# Tuning a helical minibinder against a PH domain-containing protein

We start with a helical minibinder of 93 residues, which lays its first and fourth helices across the strands and neighbouring loops of its target, a PH domain-containing protein from Actinomycetes. Every structure and binding effect we discuss is computed, and none is measured.

Here is the target: MHPRRTTSTEARAWIDVLLRYGLLHGAAEGPDGRWLIRTRANAPIRLLHGPYEVLELAAEFQQQLRIVPDEAP

And the starting design: SKEEEKKKNIEFIIDLSKQIKSRGFDELDDLLDDILSVVNNGEISEESISSLKKTAKEKIEEMKKSGKYSKDEVKEVGDLVEVIIYDLNPVLN

Here is the predicted structure of the unmutated complex.
Amino acid sequence: MHPRRTTSTEARAWIDVLLRYGLLHGAAEGPDGRWLIRTRANAPIRLLHGPYEVLELAAEFQQQLRIVPDEAP
Amino acid sequence: SKEEEKKKNIEFIIDLSKQIKSRGFDELDDLLDDILSVVNNGEISEESISSLKKTAKEKIEEMKKSGKYSKDEVKEVGDLVEVIIYDLNPVLN
């Protein structure tokens, strides 16, 4: 099993969750697991350099919102 | 829908290109104008994407050799431009 593939899939799933909960306004996937994100409609667009930074962002939101695993989509 | 996804990607590309232009990287001005032109005129194609990638590579190298910018600054803007051009592919399809 290739760990990098699993991490990218998990990161993509988290982006979808963050968009659904309104914690991100927009996101676009770039090459090599990079992402462009926007937290609000008028916020500067921000580059996430790889899937690990997406997971770190997701962890910060999860801690802040106390999202329970069985309620995650 | 596919059309809504393309519209969102176009908005991202335009907004990010304008964001980068406001940072004053002289070497990238023409490239960013070309990106905005291709997107606004609906001229996105495999050929225009390939040409933009080549130009971006050349302009980033020019920035590196100019000595006007820090290594971190060049890497950051290079990554942003690369992702902008990559995001033209979903709009093409």

On helix 1, Phe12 and Leu16 cover a hydrophobic patch around target Leu36 and Ile45. Asp15 pairs with target Arg38, and Gln19 hydrogen-bonds to the target backbone at Ile45. On helix 4, Asp79 and Glu82 form salt bridges with target Arg34, while Leu80, Val83 and Tyr86 lie along the strands.

We compare each mutant with the working design, meaning the best so far. Mutations are always in the binder.

## 1. K75Y+E82L+D87R

We begin on helix 4. Lys75 has no steady partner, Glu82 meets target Pro31 and Arg34, and Asp87 grazes target Ala28, Glu29 and Leu36. The mutant is predicted to weaken binding and cannot be placed reliably. Losing the Glu82 salt bridge may contribute, but the three effects are inseparable.

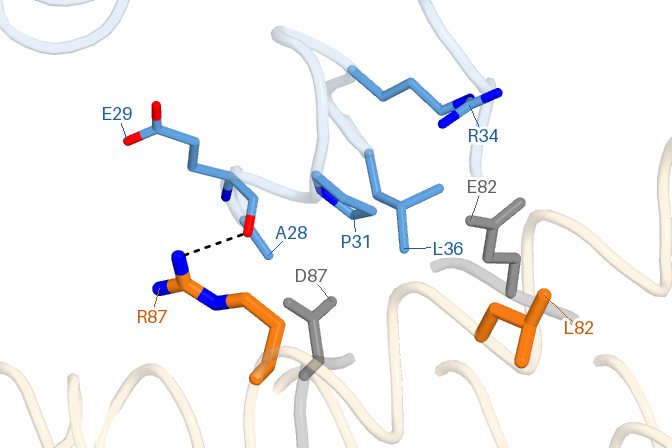
D87R and E82L, old side chains gray and new ones orange, with target Ala28, Pro31, Arg34 and Leu36 in blue. Each close-up shows one of several predicted models, with close polar atoms joined by dashes; a bond that most other predictions lack is treated as absent in the text.

## 2. Q19V

Gln19 rests against target Pro44 and hydrogen-bonds to the backbone of Ile45. With valine there, predicted affinity falls sharply, and no trustworthy pose emerges. Valine's short, nonpolar side chain cannot make that bond, which probably helps anchor helix 1.

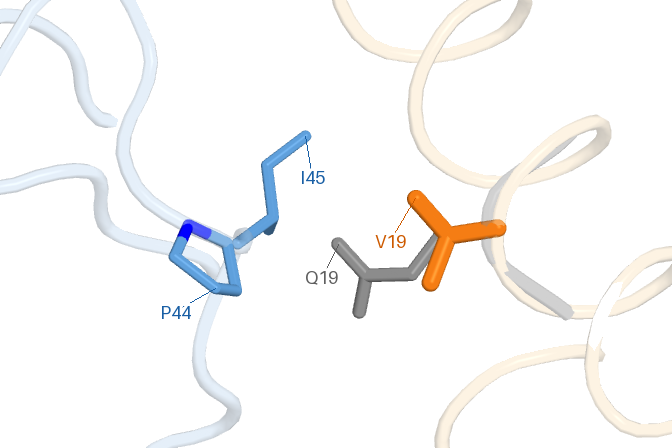
Q19V laid onto the earlier pose, beside target Pro44 and Ile45.

## 3. D87L

Asp87 only brushes target Ala28, Glu29 and Leu36. Put leucine there, and the modelled interaction gets much stronger. Leu87 settles against target Ala28, although binder Glu82, Val83 and Tyr86 give up some packing. The likely gain comes from replacing a charge, awkward beside nonpolar residues and a glutamate, with a side chain that is readily buried. We carry D87L forward.

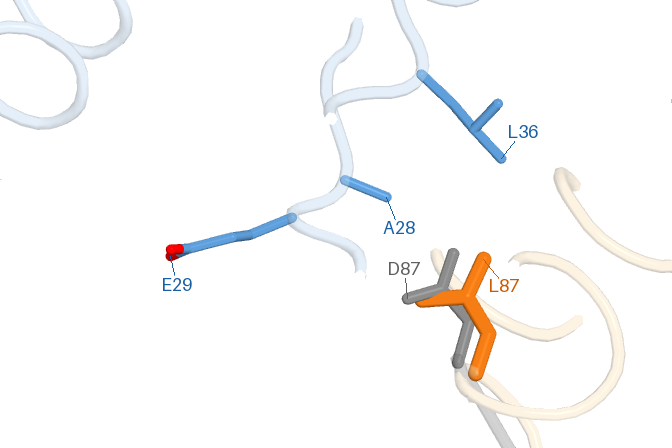
D87L with target Ala28, Glu29 and Leu36.

## 4. Q19W+L80M+Y86A

Gln19 holds the target loop at Pro44 and Ile45, Leu80 touches target Leu47, and Tyr86 covers target Gly30 and Pro31. This mutant is far inferior by the score. Trp19 stays against the loop without the hydrogen bond, Met80 adds target Leu36, and Ala86 keeps only Pro31. The missing bond and missing tyrosine ring are both plausible costs.

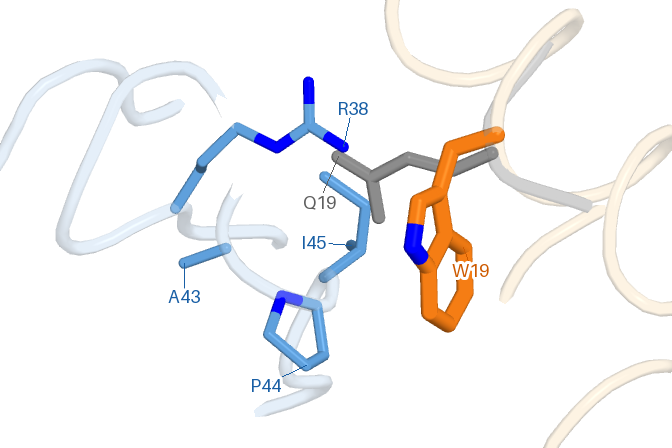
Q19W near target Arg38, Pro44 and Ile45, with the old binder laid onto the new pose.

## 5. F12Y+L80V+Y86H

Phe12 spans target Gly26 to Ala28, Leu36, Ile37 and Ile45. Leu80 meets target Leu47, and Tyr86 target Gly30 and Pro31. We expect a much weaker binder from these mutations. Val80 and His86 keep their partners, but Tyr12 retains only Ala27 and Ala28, and binder Gln19 loses its backbone bond. Perhaps the added hydroxyl fits the hydrophobic patch poorly.

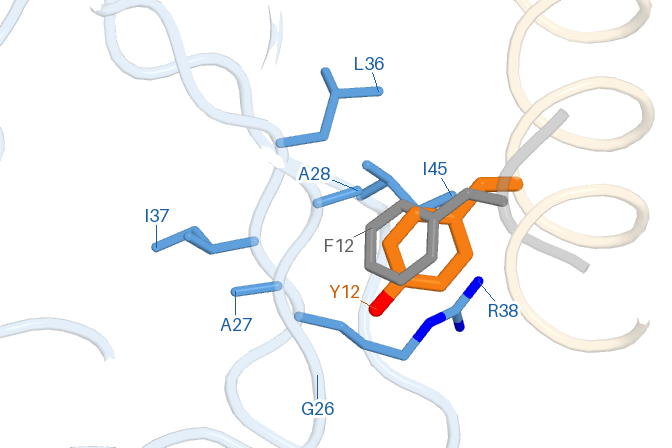
F12Y with target Gly26 to Ala28, Leu36, Ile37 and Ile45.

## 6. K8W+F12L+L80I

Lys8 hydrogen-bonds to the target backbone at Ala27, Phe12 fills the hydrophobic patch, and Leu80 leans on target Leu47. Here predicted affinity falls a long way. Trp8 trades the bond for contact with target His25 and Gly26, Leu12 covers less of the patch, and Ile80 hardly reaches Leu47. Several losses may add up, and we cannot single one out.

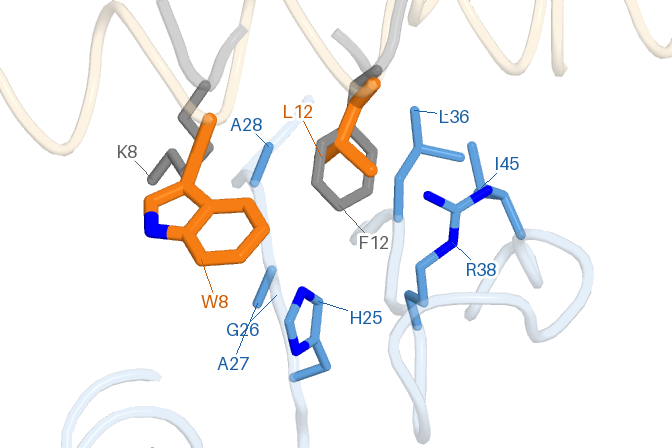
F12L and K8W with target His25 to Ala28, Leu36 and Ile45.

## 7. L16F

Leu16 sits against target Leu36 and Ile45. Phenylalanine in its place is predicted to weaken binding greatly. The ring touches the same residues, so the contacts don't explain the drop.

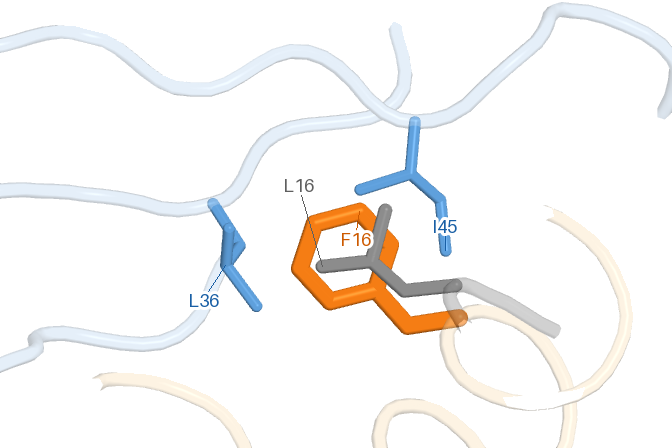
L16F beside target Leu36 and Ile45.

## 8. S48T+V81I+V83F

Ser48 and Val81 make no lasting target contact, while Val83 touches target Leu36. The modelled interaction is essentially unchanged, so the working design stays. Phe83 spreads over target Glu29, Gly30, Arg34, Trp35, Leu36 and Leu47, but Phe12 loses target Ile37 and Leu87 loses target Ala28. The gains and losses may cancel.

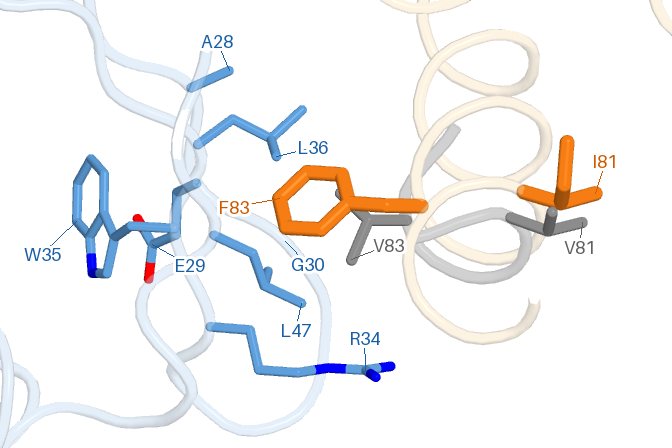
V83F and V81I with target Glu29, Gly30, Arg34 to Leu36 and Leu47.

## 9. F12L+N41S+L80E

Phe12 covers the hydrophobic patch, Asn41 on helix 2 has no steady target partner, and Leu80 touches target Leu47. The combination is superior by the score, and all three mutations join the working design. Leu12 reaches only target Ala27, Ala28 and Ile45, Ser41 gains no partner, and Glu80 still lies against Leu47. Nothing in these contacts accounts for the gain.

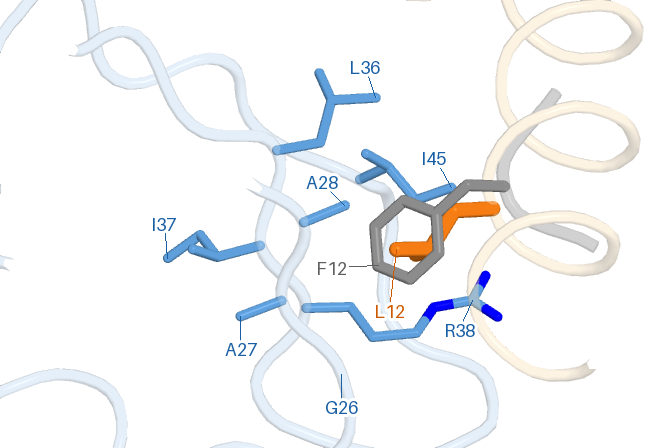
F12L with target Gly26 to Ala28, Leu36, Ile37 and Ile45.

## 10. V83L

Val83 now contacts target Pro31 and Leu36. Lengthen it to leucine, and the modelled interaction gets weaker. Its partners are the same, leaving the cause unclear. Size alone seems unlikely, since mutant 8 tolerates phenylalanine here.

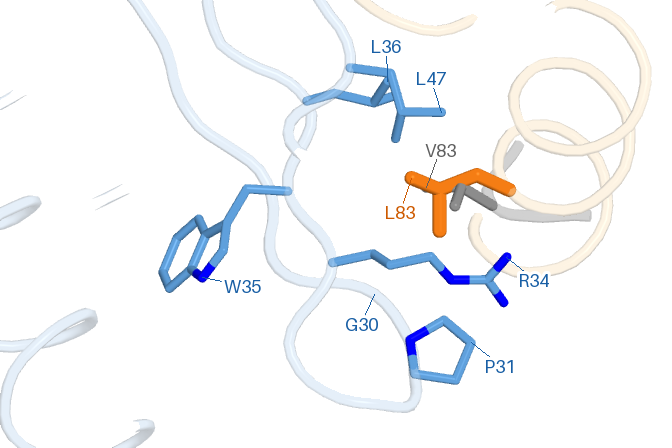
V83L among target Pro31, Arg34, Leu36 and Leu47.

## 11. D15V+L16F+Y86E

Asp15 forms a salt bridge with target Arg38, Leu16 meets target Leu36 and Ile45, and Tyr86 covers target Gly30 and Pro31. This mutant is expected to be a weaker binder. Val15 touches Ile45 instead, Phe16 keeps the same partners, and Glu86 holds only Pro31. Binder Val83 gains target Arg34 and Leu47, apparently too little to offset changes such as the lost charge pair.

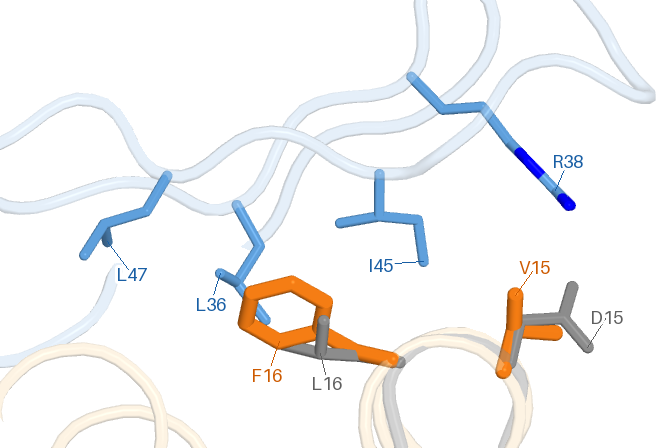
L16F and D15V with target Leu36, Arg38, Ile45 and Leu47.

## 12. L12F

Leu12 touches target Ala27, Ala28 and Ile45. When phenylalanine returns, predicted affinity holds about level, and we keep leucine. The ring adds target Gly26, Leu36, Ile37 and Arg38, so wider contact need not bring a benefit. This also suggests that mutant 9 owes its gain to N41S, L80E or both.

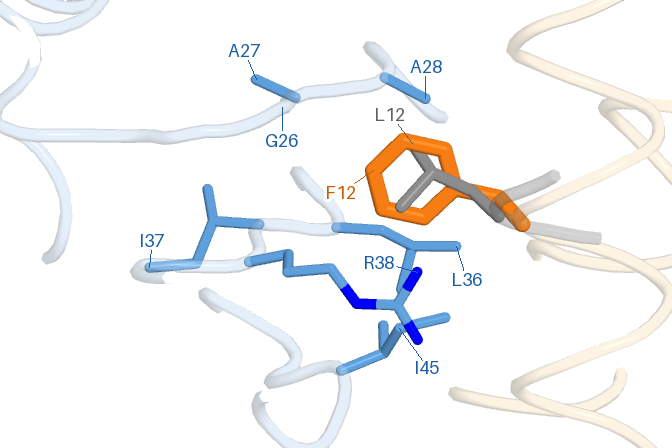
L12F with target Gly26 to Ala28, Leu36 to Arg38 and Ile45.

## 13. L12F+E76L+L87V

Leu12 occupies the hydrophobic patch, Glu76 hydrogen-bonds to target His49, and Leu87 rests on target Ala28 and Leu36. The result is inferior by the score. Leu76 exchanges the bond for contact with target Leu47, which binder Glu80 loses, and Val87 only skims the surface. Since L12F alone is neutral, suspicion falls on the other two mutations.

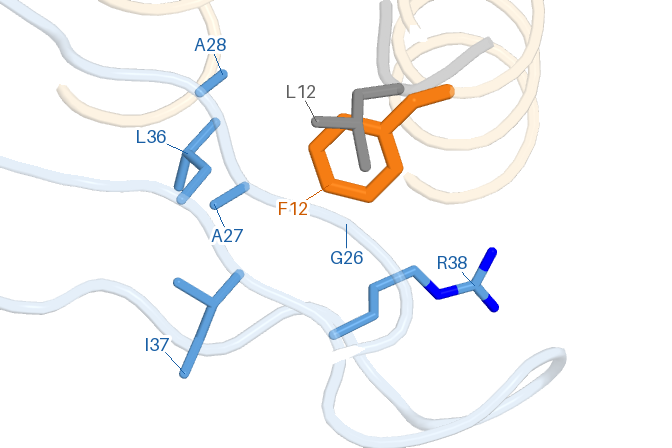
L12F near target Gly26 to Ala28 and Leu36 to Arg38, with the old binder laid onto the new pose.

## 14. I10K+L12F+V83F

Ile10 has no regular target partner, Leu12 sits on the patch, and Val83 meets target Pro31 and Leu36. Predicted binding stays about the same, and none of these mutations is kept. Lys10 gains no contact, while both rings reach widely across the strands. Again, extra aromatic surface seems to buy little.

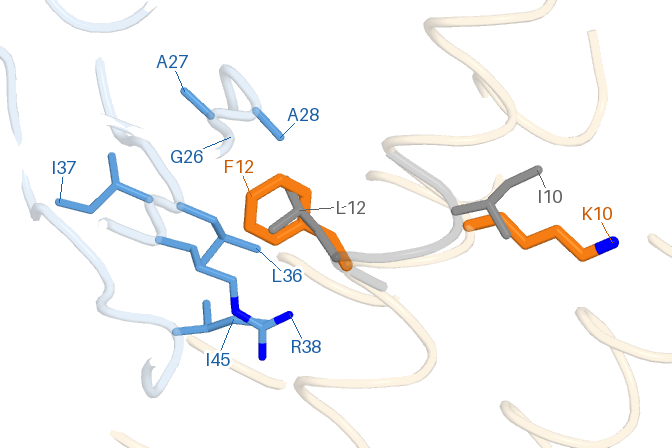
L12F and I10K with target Gly26 to Ala28, Leu36 and Ile45.

## 15. N9Y+D26P+V83F

Asn9 grazes target Ala27 and Ala28, binder Asp26 has no steady target contact, and Val83 touches target Pro31 and Leu36. Together these mutations are predicted to weaken binding. Phe83 spreads out as before and Tyr9 lands on Ala28, while binder Leu12 loses both alanines. Tyrosine may crowd its neighbour, or proline may disturb helix 2.

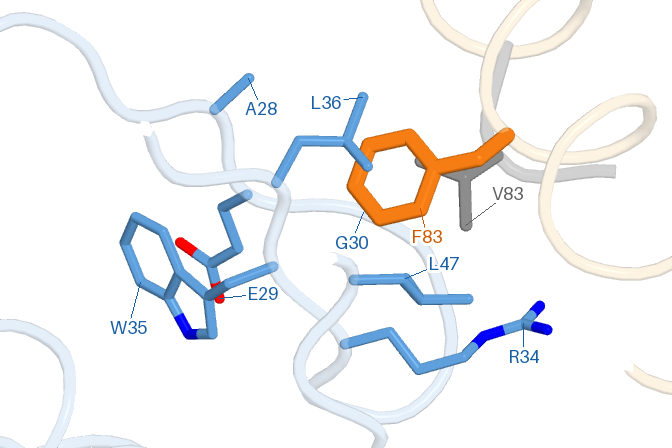
V83F with target Ala28 to Gly30, Arg34 to Leu36 and Leu47.

## 16. L12F+L16F+P90K

Leu12 and Leu16 share the hydrophobic patch, and Pro90 on helix 4 has no lasting target contact. Predicted affinity rises, and we carry all three mutations forward. Phe12 regains its broad footprint, Phe16 touches target Leu36 and Ile45, and Lys90 hydrogen-bonds to the target backbone at Glu29.

That bond, and removing a proline from a helix, are attractive explanations, given that L12F alone is neutral and L16F alone is costly in an earlier design. But P90K is never isolated, and the rings may behave differently together.

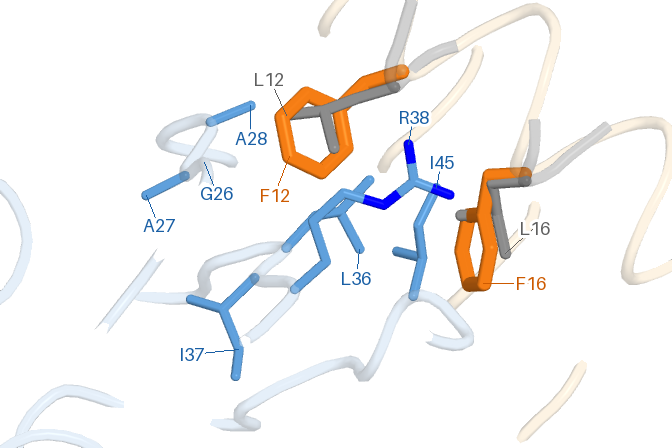
L12F and L16F with target Gly26 to Ala28, Leu36, Ile37 and Ile45.

## 17. D79Y

In the working design, Asp79 makes only glancing contact with target Arg34, Leu47 and His49. With tyrosine, the modelled interaction gets weaker. Tyr79 hydrogen-bonds to target Asp32 and lies against Arg34, Leu36 and Leu47, but the pose shifts and binder Phe12 loses target Gly26, Ile37 and Ile45. Despite new polar contacts from helix 1, the shift seems to cost more than it brings.

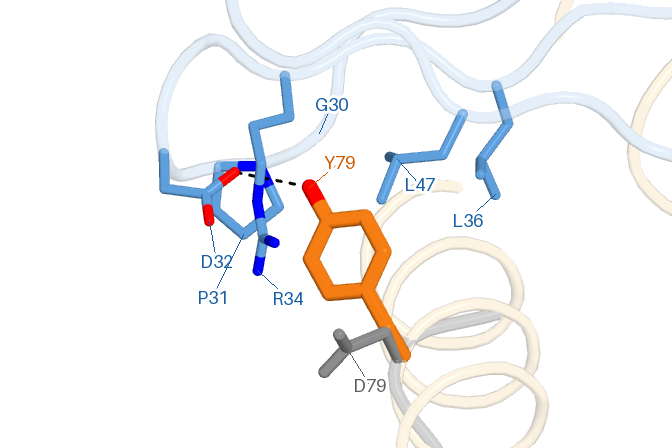
D79Y near target Asp32, Arg34, Leu36 and Leu47, with the old binder laid onto the new pose.

## 18. F12I+Q19G+E76Q

Phe12 covers the patch, Gln19 bonds to the target backbone at Ile45, and Glu76 bonds to target His49. This mutant is expected to be a far weaker binder. Ile12 touches only target Ala28, both hydrogen bonds disappear, and in the shifted pose binder Lys90 loses its bond too. Probably too many anchors go at once.

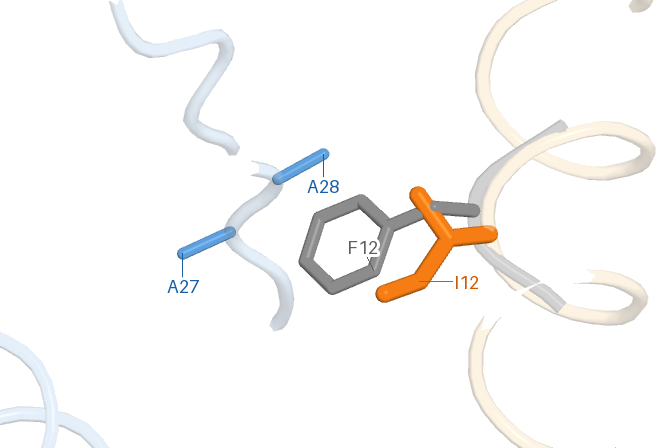
F12I near target Ala27 and Ala28, with the old binder laid onto the new pose.

## 19. D15I+V83Q+Y86V

Asp15 pairs with target Arg38, Val83 meets target Pro31, Arg34 and Leu36, and Tyr86 covers target Gly30 and Pro31. Predicted affinity falls steeply, and we have no dependable pose to inspect. Removing a salt bridge and a ring, while putting a polar amide on a largely nonpolar surface, could undermine both helices' contacts.

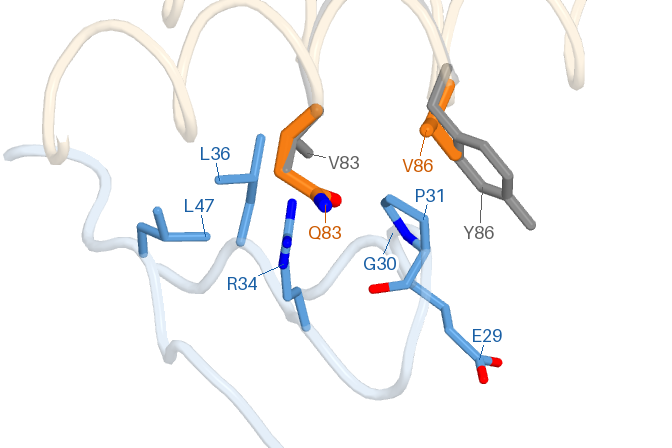
V83Q and Y86V laid onto the earlier pose, with target Gly30, Pro31, Arg34 and Leu36.

## What this target wants

Our best design is mutant 16, far superior to the start by the score and with a confidently predicted interface. It differs from the start by L16F+N41S+L80E+D87L+P90K.

Its sequence is: SKEEEKKKNIEFIIDFSKQIKSRGFDELDDLLDDILSVVNSGEISEESISSLKKTAKEKIEEMKKSGKYSKDEVKEVGDEVEVIIYLLNKVLN

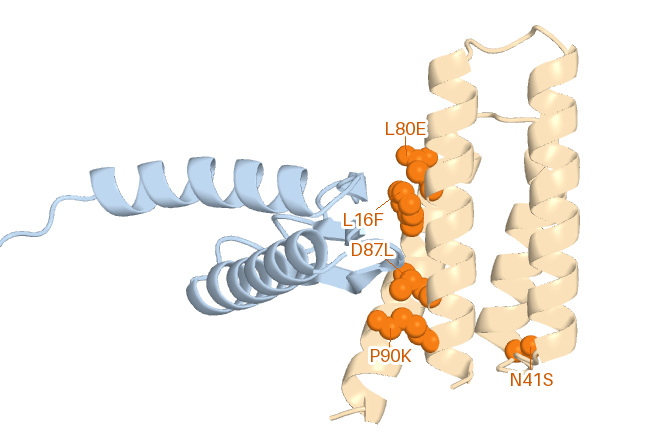
The whole final complex, target pale blue and binder pale orange, with side chains that differ from the start as orange spheres.

On helix 1, the predictions favor nonpolar cover for the patch around target Ala28, Leu36 and Ile45. Position 12 accepts phenylalanine or leucine. Position 16 takes leucine, with phenylalanine succeeding only alongside L12F+P90K. Beside them, the favored designs keep Asp15 for target Arg38 and, with more direct evidence, Gln19 for the backbone of target Ile45.

On helix 4, the clearest preference is leucine over aspartate at 87, against target Ala28. Valine suffices at 83, and Tyr86 stays over target Gly30 and Pro31. Polar residues line this stripe, though their separate contributions are untested: Glu76 faces target His49, Glu80 target Leu47, Glu82 target Arg34, and Lys90 the backbone of target Glu29.

The predictions disfavor losing the Gln19 hydrogen bond, leucine at 83, a pose-shifting ring at 79, and combinations that replace Asp15, Glu76 or Tyr86. They favor keeping both helices seated, with their polar anchors intact, over enlarging a side chain simply to touch more of the target.